User: Which surface of the target does this nanobody cover? The target is an HTH merR-type domain-containing protein from the Parcubacteria group, possibly just one domain of it.

Target: MKNKNKKYTAGLRILSAKEAKAQKLVKIGEIAQEYRILPSTINFYTREGLLPEDARSIGGYRLYDRDRALAVLKKIEHLQRAKRCTIEEIKKML

Starting nanobody: DVQLVESGGGLVQPGGSLRLSCAASESISGILFMAWYRQGPGEQRELVAVISSSGRTYYADSVKGRFTISRDNAKNMVYLLMSNLRPEDTAVYYCNRLQLRPWGQGTQVTVSS

Backbone model:
């Protein structure tokens, strides 16, 4: 299980394309297309810790579980539309 | 829903400066993130800057050090101060609550060489 390559960028697994496919992880572009959201907005959410990536590719691309990412994006959108949410409330719900 | 209206765009020479304004129809003090996006000719819209309710900021790498986002909660305004403008900054600029629809009309910035 554990090996030298388990050591992660920011504590994340680094996966080959084959390994990512086997685990059903997708790149940001697939999430962006399906949710109809810009990749740049997704990158911002990941940088801010609101939408953590699940792994990195060998090329350094962020990889996400598709269903989890879509569910988190939907929740973020609903919370932001509420207009009364604080930063703490949003983080607790993620 | 909060209506957001962008203004302050125009024609500017390379190296010039502009300040864009975003007027909100109601209080923004409880709104966690306010953002500027831009869309250049033939390009996908992209996130340019974000400011949180606490004043924390984020900038796309292409604009770091040249653009400054700010918010004035008392006036329900968000600003984008753009300095050292380049032709590649030519775009329609949009103010938004991190891609919540609908988008406004935007304000055109043209940097002509």
């Amino acid at each position: 299980m554990k090996n030298k390559n388990k050591k992660y960028t920011a504590g994340l697994r680094i996966l080959s394309a084959k390994e990512a496919k086997a685990q059903k992880l997708v790149k940001i572009g697939e999430i962006a297309q399906e949710y109809r959201i810009l990749p740049s907005t997704i990158n911002f959410y990941t940088r801010e810790g609101l939408l953590p990536e699940d792994a990195r590719s060998i090329g350094g691309y962020r990889l996400y579980d598709r269903d989890r990412a879509l569910a988190v994006l939907k929740k973020i959108e609903h919370l932001q539309r509420a207009k009364r949410c604080t930063i703490e409330e949003i983080k607790k719900m993620l | 829903d909060v209506q957001l209206v962008e203004s302050g765009g125009g024609l500017v020479q390379p190296g010039g400066s502009l300040r864009l304004s975003c007027a909100a129809s109601e209080s923004i003090s409880g709104i966690l993130f306010m953002a500027w996006y831009r869309q250049g000719p033939g390009e996908q819209r992209e996130l340019v800057a974000v400011i949180s309710s606490s004043g924390r900021t984020y900038y796309a790498d292409s604009v770091k050090g040249r653009f400054t986002i700010s918010r004035d909660n008392a006036k329900n305004m968000v600003y984008l101060l753009m300095s050292n403008l380049r032709p590649e900054d030519t775009a329609v600029y949009y103010c938004n609550r991190l891609q919540l629809r609908p988008w406004g009309q935007g304000t055109q910035v043209t940097v002509s060489s």

Expert: It covers the target's helix around T41 and F44, the preceding loop with I37 and L38, and a second stretch from E77 to I90. Numbering is sequential along each chain, not an antibody scheme. Every structure and change in binding described here is predicted, not measured.

User: How would you rate G30E+I31V+Y58I as a modification to the binder?

Expert: Harmful, most likely. In CDR2, Y58 lies against the target's F44 and R47, while isoleucine keeps only F44. CDR1 positions 30 and 31 merely graze the target before and after. Losing the ring's reach may matter, but no change is isolated.

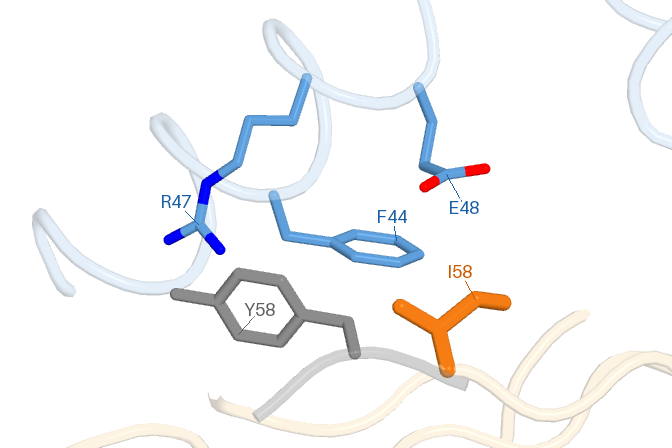
Y58I beside the target's F44, R47 and E48, with the old side chain gray, the new one orange and target residues blue. Dashes in these pictures mark polar contacts in a single prediction; only those that persist from model to model count as bonds in the text.

User: What does I31F+R56Y+Y58N do to complex formation?

Expert: It is predicted to be strongly disfavoured, and no reliable pose emerges. The mutant gives up CDR2's salt bridge from R56 to the target's E48, along with the Y58 ring. Either loss, or added bulk at 31, could contribute.

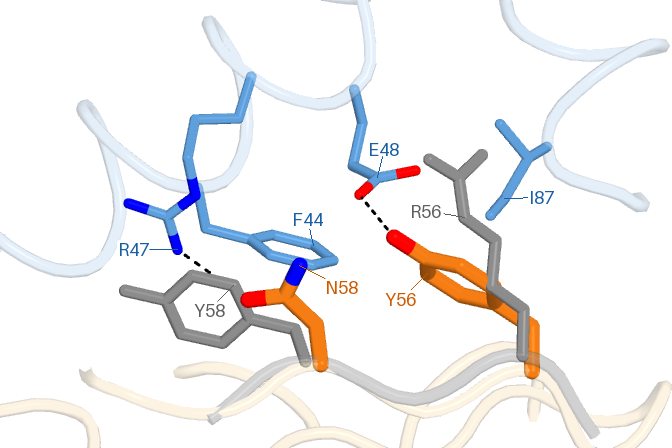
R56Y and Y58N with the target's F44, R47, E48 and I87.

User: Will Q99R let the binder engage the target more strongly?

Expert: No, far less strongly in the prediction, which cannot place the binder with confidence. Q99 in CDR3 nestles against the target's I37 and L38, hydrogen bonding to T41 and the backbone of R36 and L38. A longer, charged arginine probably cannot reproduce that fit.

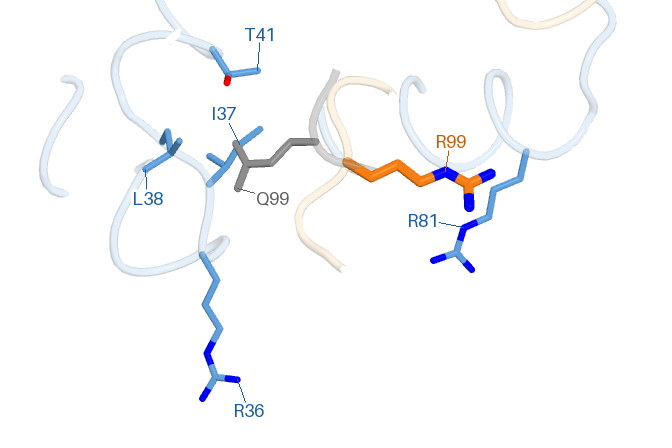
Q99R with the target's R36, I37, L38, T41 and R81.

User: Is binding worse or better with S53G+Y58F+L98R?

Expert: Much worse, as modelled, with no dependable pose. L98 in CDR3 rests on the target's F44, Y45 and Q80, a largely aromatic patch likely to resist a charge. The mutant also removes Y58's hydroxyl and the side chain of S53, which has no stable contact, so the cause is uncertain.

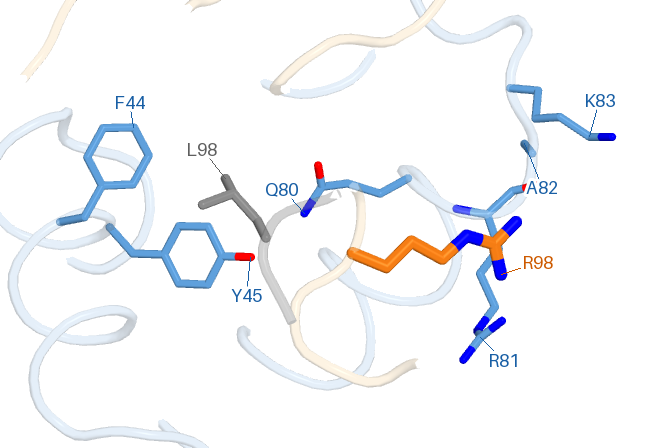
L98R, laid onto the baseline's pose, with the target's F44, Y45, Q80, R81, A82 and K83.

User: Does F33L+S53R+R97Y reduce affinity?

Expert: Yes, predicted affinity falls sharply. F33 in CDR1 meets the target's F44, L50 and Q80; leucine keeps Q80 and finds I87 but leaves the others. In CDR3, tyrosine loses R97's hydrogen bond to the target's Q80 backbone, and R53 only skims the like-charged K83 and R84. Any of these could hurt.

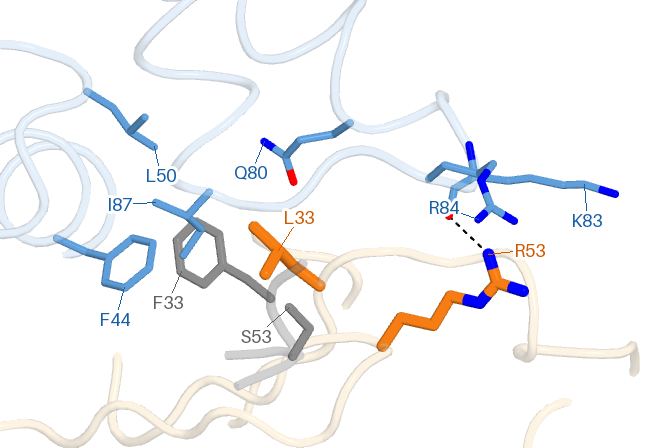
F33L and S53R with the target's F44, L50, Q80, K83, R84 and I87.

User: How does L32K+F33W+Q99N rate?

Expert: Beneficial, most likely, and it becomes the baseline. W33 keeps the phenylalanine's partners and adds the target's Y45, I87 and I90. K32 retains leucine's contact with I90, reaches T86 and hydrogen bonds to the C85 backbone. The shorter N99 still bonds to the target's T41 and L38 backbone, though not R36. Fuller coverage of a hydrophobic patch is a plausible reason, but the changes share the credit.

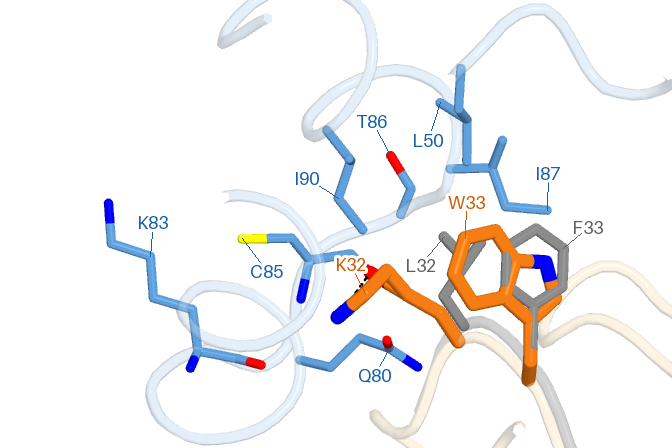
F33W and L32K with the target's L50, Q80, K83, C85, T86, I87 and I90.

User: What is the outlook for the complex with R56Y+N99W+L100V?

Expert: Its formation is predicted to be heavily disfavoured, with no trustworthy pose. The mutant removes R56's salt bridge and N99's amide, and shortens L100, which lies along the target's E77, Q80 and R81. Their effects cannot be separated here.

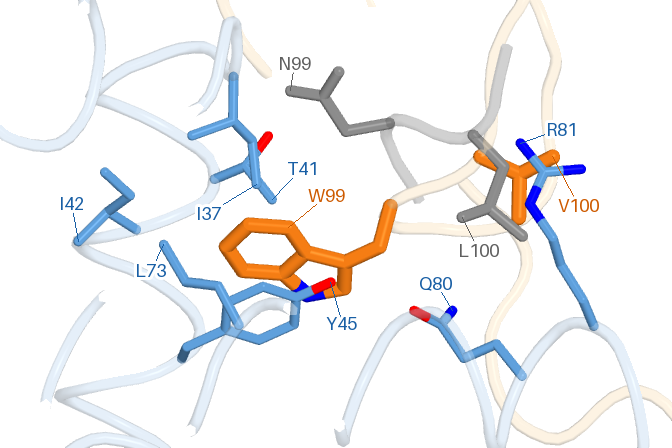
N99W and L100V, laid onto the baseline's pose, with the target's I37, T41, I42, Y45, L73, Q80 and R81.

User: Will R97P+L100I+R101I strengthen engagement?

Expert: No, it is expected to stay about as strong, so the baseline stands. Proline drops R97's hydrogen bonds to the target's Q80, while the binder's K32 gains one there. I100 loses the target's E77 but makes a backbone bond to R81. I101 gives up R101's bond to R81, but also removes a positive charge near the target's R36. Gains and losses may cancel.

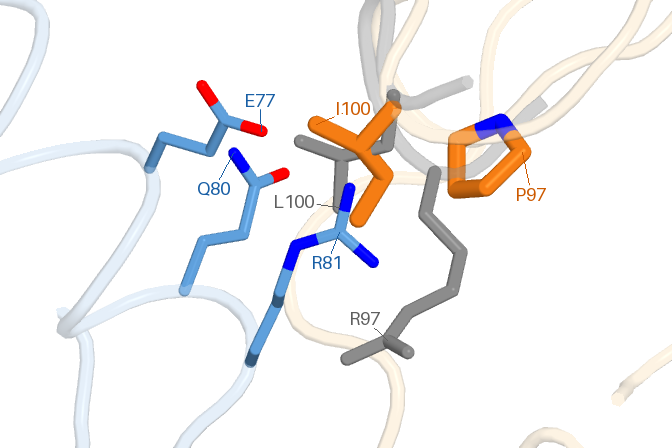
L100I and R97P with the target's E77, Q80 and R81.

User: Is binding worse or better with R97I alone?

Expert: Far worse, by prediction. The hydrogen bonds to the target's Q80 go, and the binder's N99 and Q44 lose contact with L38. Since the proline mutant also lacks those Q80 bonds, they cannot be the whole explanation. Isoleucine may shift how CDR3 sits.

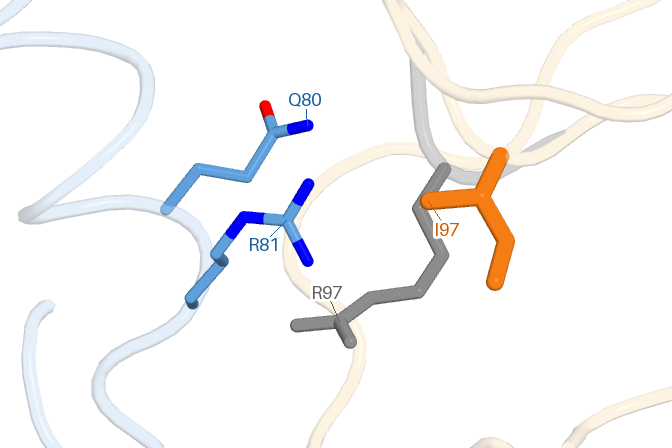
R97I with the target's Q80 and R81.

User: Does W33F+R97E+N99M lower affinity?

Expert: Yes, the computed drop is large. F33 holds only the target's Q80 and I87, E97 finds no lasting partner, and M99 touches I37 without asparagine's hydrogen bonds. Both CDR1 and CDR3 lose contacts, so no one change can be blamed.

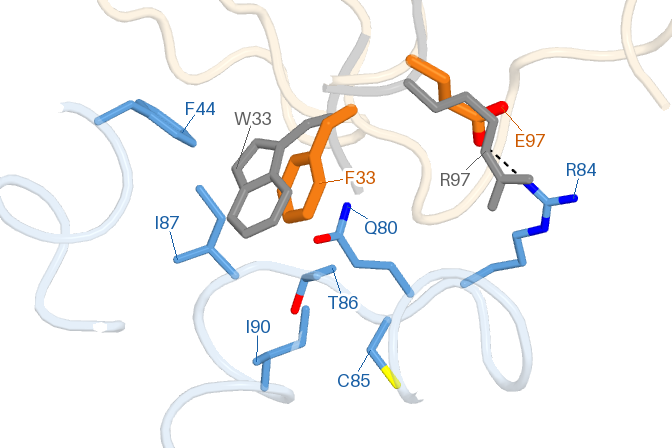
W33F and R97E with the target's F44, Q80, R84, C85, T86, I87 and I90.

User: How would you rate L98H?

Expert: Very harmful, most likely, and the binder's position becomes uncertain. Leucine sits against the target's F44 and Y45 rings. Histidine is flatter and more polar, so this lone change suggests a need for a nonpolar side chain, consistent with the mutant containing L98R.

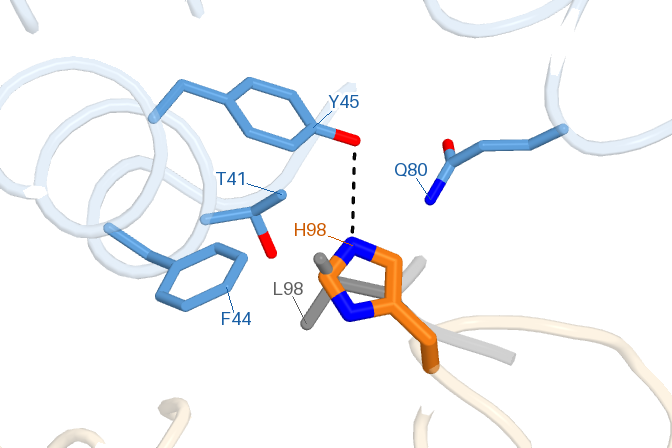
L98H with the target's T41, F44, Y45 and Q80.

User: What does R101N do to complex formation?

Expert: It is predicted to be favoured, making this the baseline. R101 in CDR3 makes a backbone bond to the target's R81 but sits near the like-charged R36. Asparagine only brushes R81, and the binder's R97 loses its bond to the Q80 backbone. Relief of repulsion probably outweighs those losses; other changes may mask the same benefit in the mutant containing R101I.

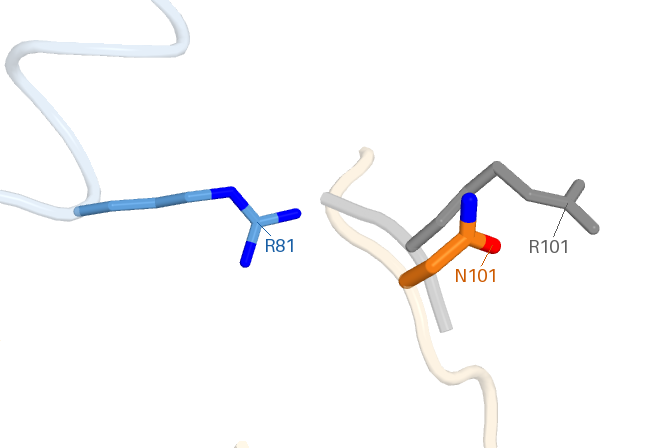
R101N with the target's R81.

User: Will G30W+K32P+R56S make the binder engage more strongly?

Expert: Yes, more strongly as modelled, and all three changes join the baseline. W30 leans on the target's R84, where glycine offered no side chain. P32 keeps I90 but sheds lysine's bonds to the target's A82 and C85 backbone. S56 replaces an arginine that by now hardly reaches E48. The binder's R97 and N101 regain their bonds to Q80 and R81. Tryptophan against arginine, or less positive charge near a basic surface, could help, but neither is isolated.

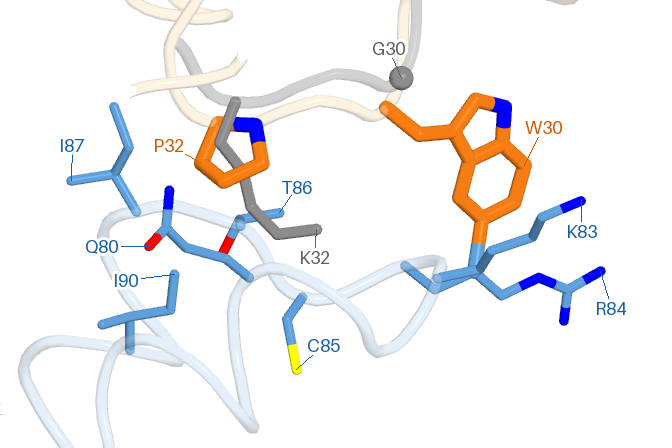
K32P and G30W with the target's Q80, K83, R84, C85, T86, I87 and I90.

User: Is binding worse or better with V50I+S53E+N99S?

Expert: It is predicted to be much worse. In CDR2, I50 keeps the target's F44, and E53 gains T86 and I87. However, S99 loses the target's L38 while keeping I37 and T41, and the framework's Q44 and L47 lose L38 and F44 respectively. Serine may be too short, though the other changes could also displace the binder.

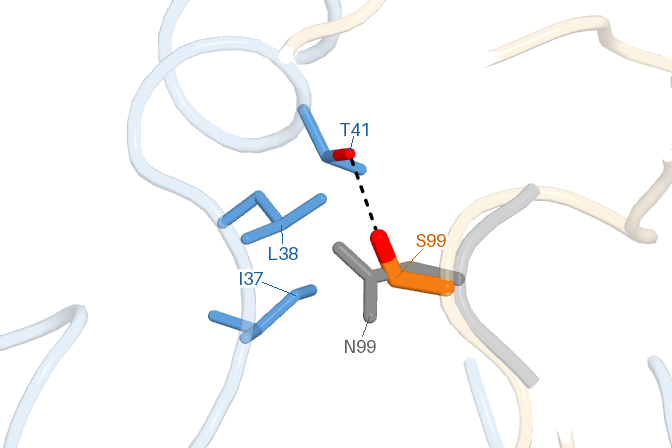
N99S with the target's I37, L38 and T41.

User: Does P32A reduce affinity?

Expert: No, predicted affinity stays about the same, and the baseline keeps proline. P32 rests against the target's I90, whereas alanine only lightly meets C85, I87 and I90. The proline ring therefore seems dispensable.

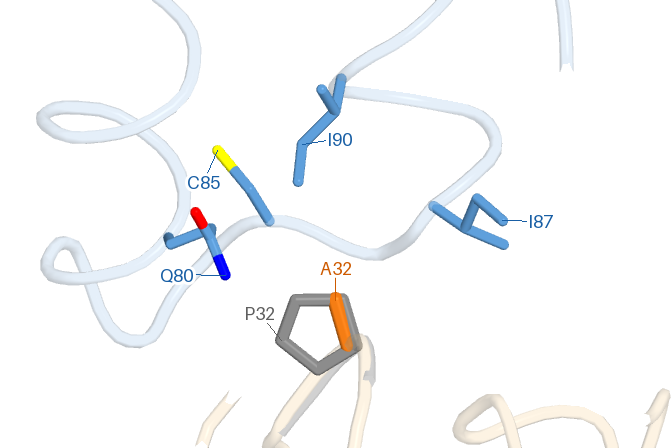
P32A with the target's Q80, C85, I87 and I90.

User: How does W33F+L100D+N101E rate?

Expert: Severely harmful, most likely, with no credible pose. It shrinks the binder's ring at 33 and adds neighbouring acids to CDR3. D100 replaces a leucine lying against the target's acidic E77, so repulsion is possible, but the causes remain entangled.

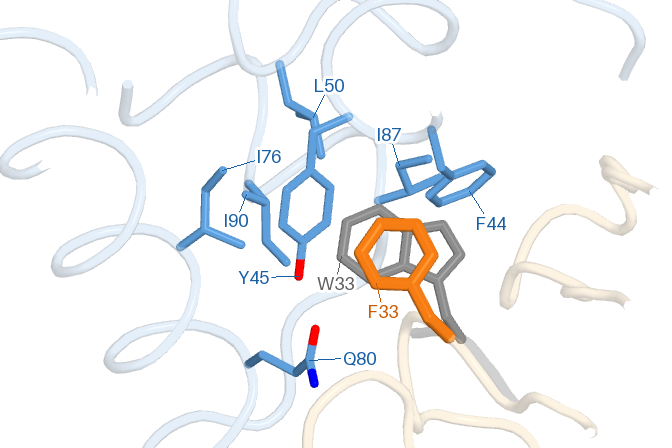
W33F with the target's F44, Y45, L50, I76, Q80, I87 and I90.

User: How does N99W affect complex formation?

Expert: It is predicted to be strongly disfavoured. Tryptophan still contacts the target's I37 and L38 and bonds to the R36 backbone, but loses the bonds to T41 and L38. The framework's Q44 and R45 also lose the target's P39 and L38 respectively. The site appears to suit an amide better than a bulky ring.

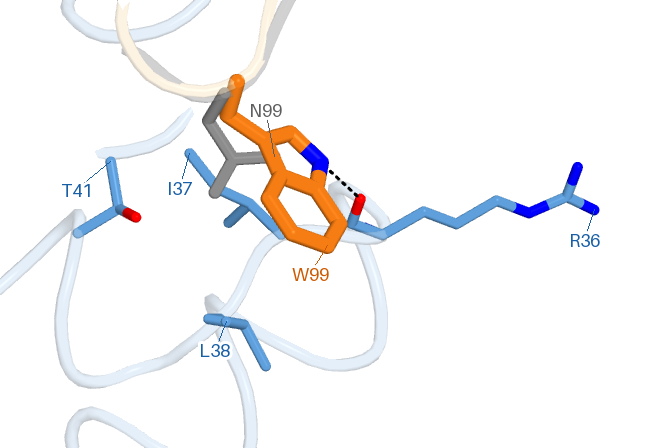
N99W with the target's R36, I37, L38 and T41.

User: Which design comes out best overall?

Expert: The one carrying G30W+L32P+F33W+R56S+Q99N+R101N relative to the start. It has a confidently modelled interface and is predicted to bind far better than the starting nanobody.

Final design: DVQLVESGGGLVQPGGSLRLSCAASESISWIPWMAWYRQGPGEQRELVAVISSSGSTYYADSVKGRFTISRDNAKNMVYLLMSNLRPEDTAVYYCNRLNLNPWGQGTQVTVSS

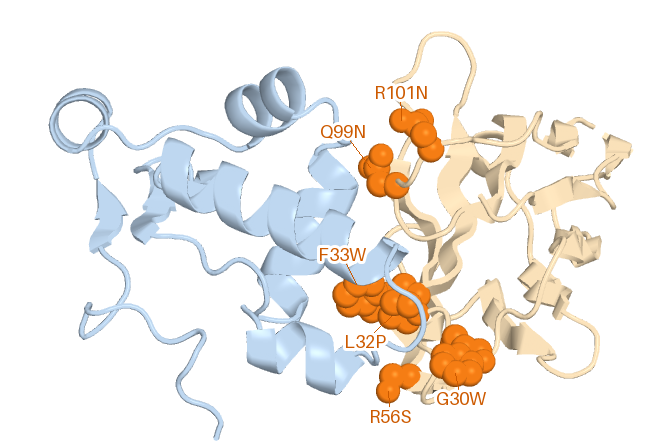
The whole final complex, with the target pale blue, the binder pale orange and side chains that differ from the start as orange spheres.

User: What does this target want from a binder?

Expert: The predictions favour nonpolar cover for the target's F44 and Y45, supplied by the binder's L98 and W33, with the tryptophan extending to L50, I87 and I90. They favour an amide at binder position 99, hydrogen bonding to the target's T41 and L38 backbone. Around these, the best design has Y58 against the target's F44 and R47, L100 along E77 to R81, W30 on R84, and framework residues around L38, although no single change tests those contacts.

Near the target's R36, neutral asparagine is favoured over arginine at binder position 101. Position 32 accepts proline or alanine, and 56 can do without its salt bridge. Arginine is the safer choice at 97, though proline is tolerated in one combination. The clearest things to avoid, as predicted from single changes, are histidine at 98, isoleucine at 97, and arginine or tryptophan at 99.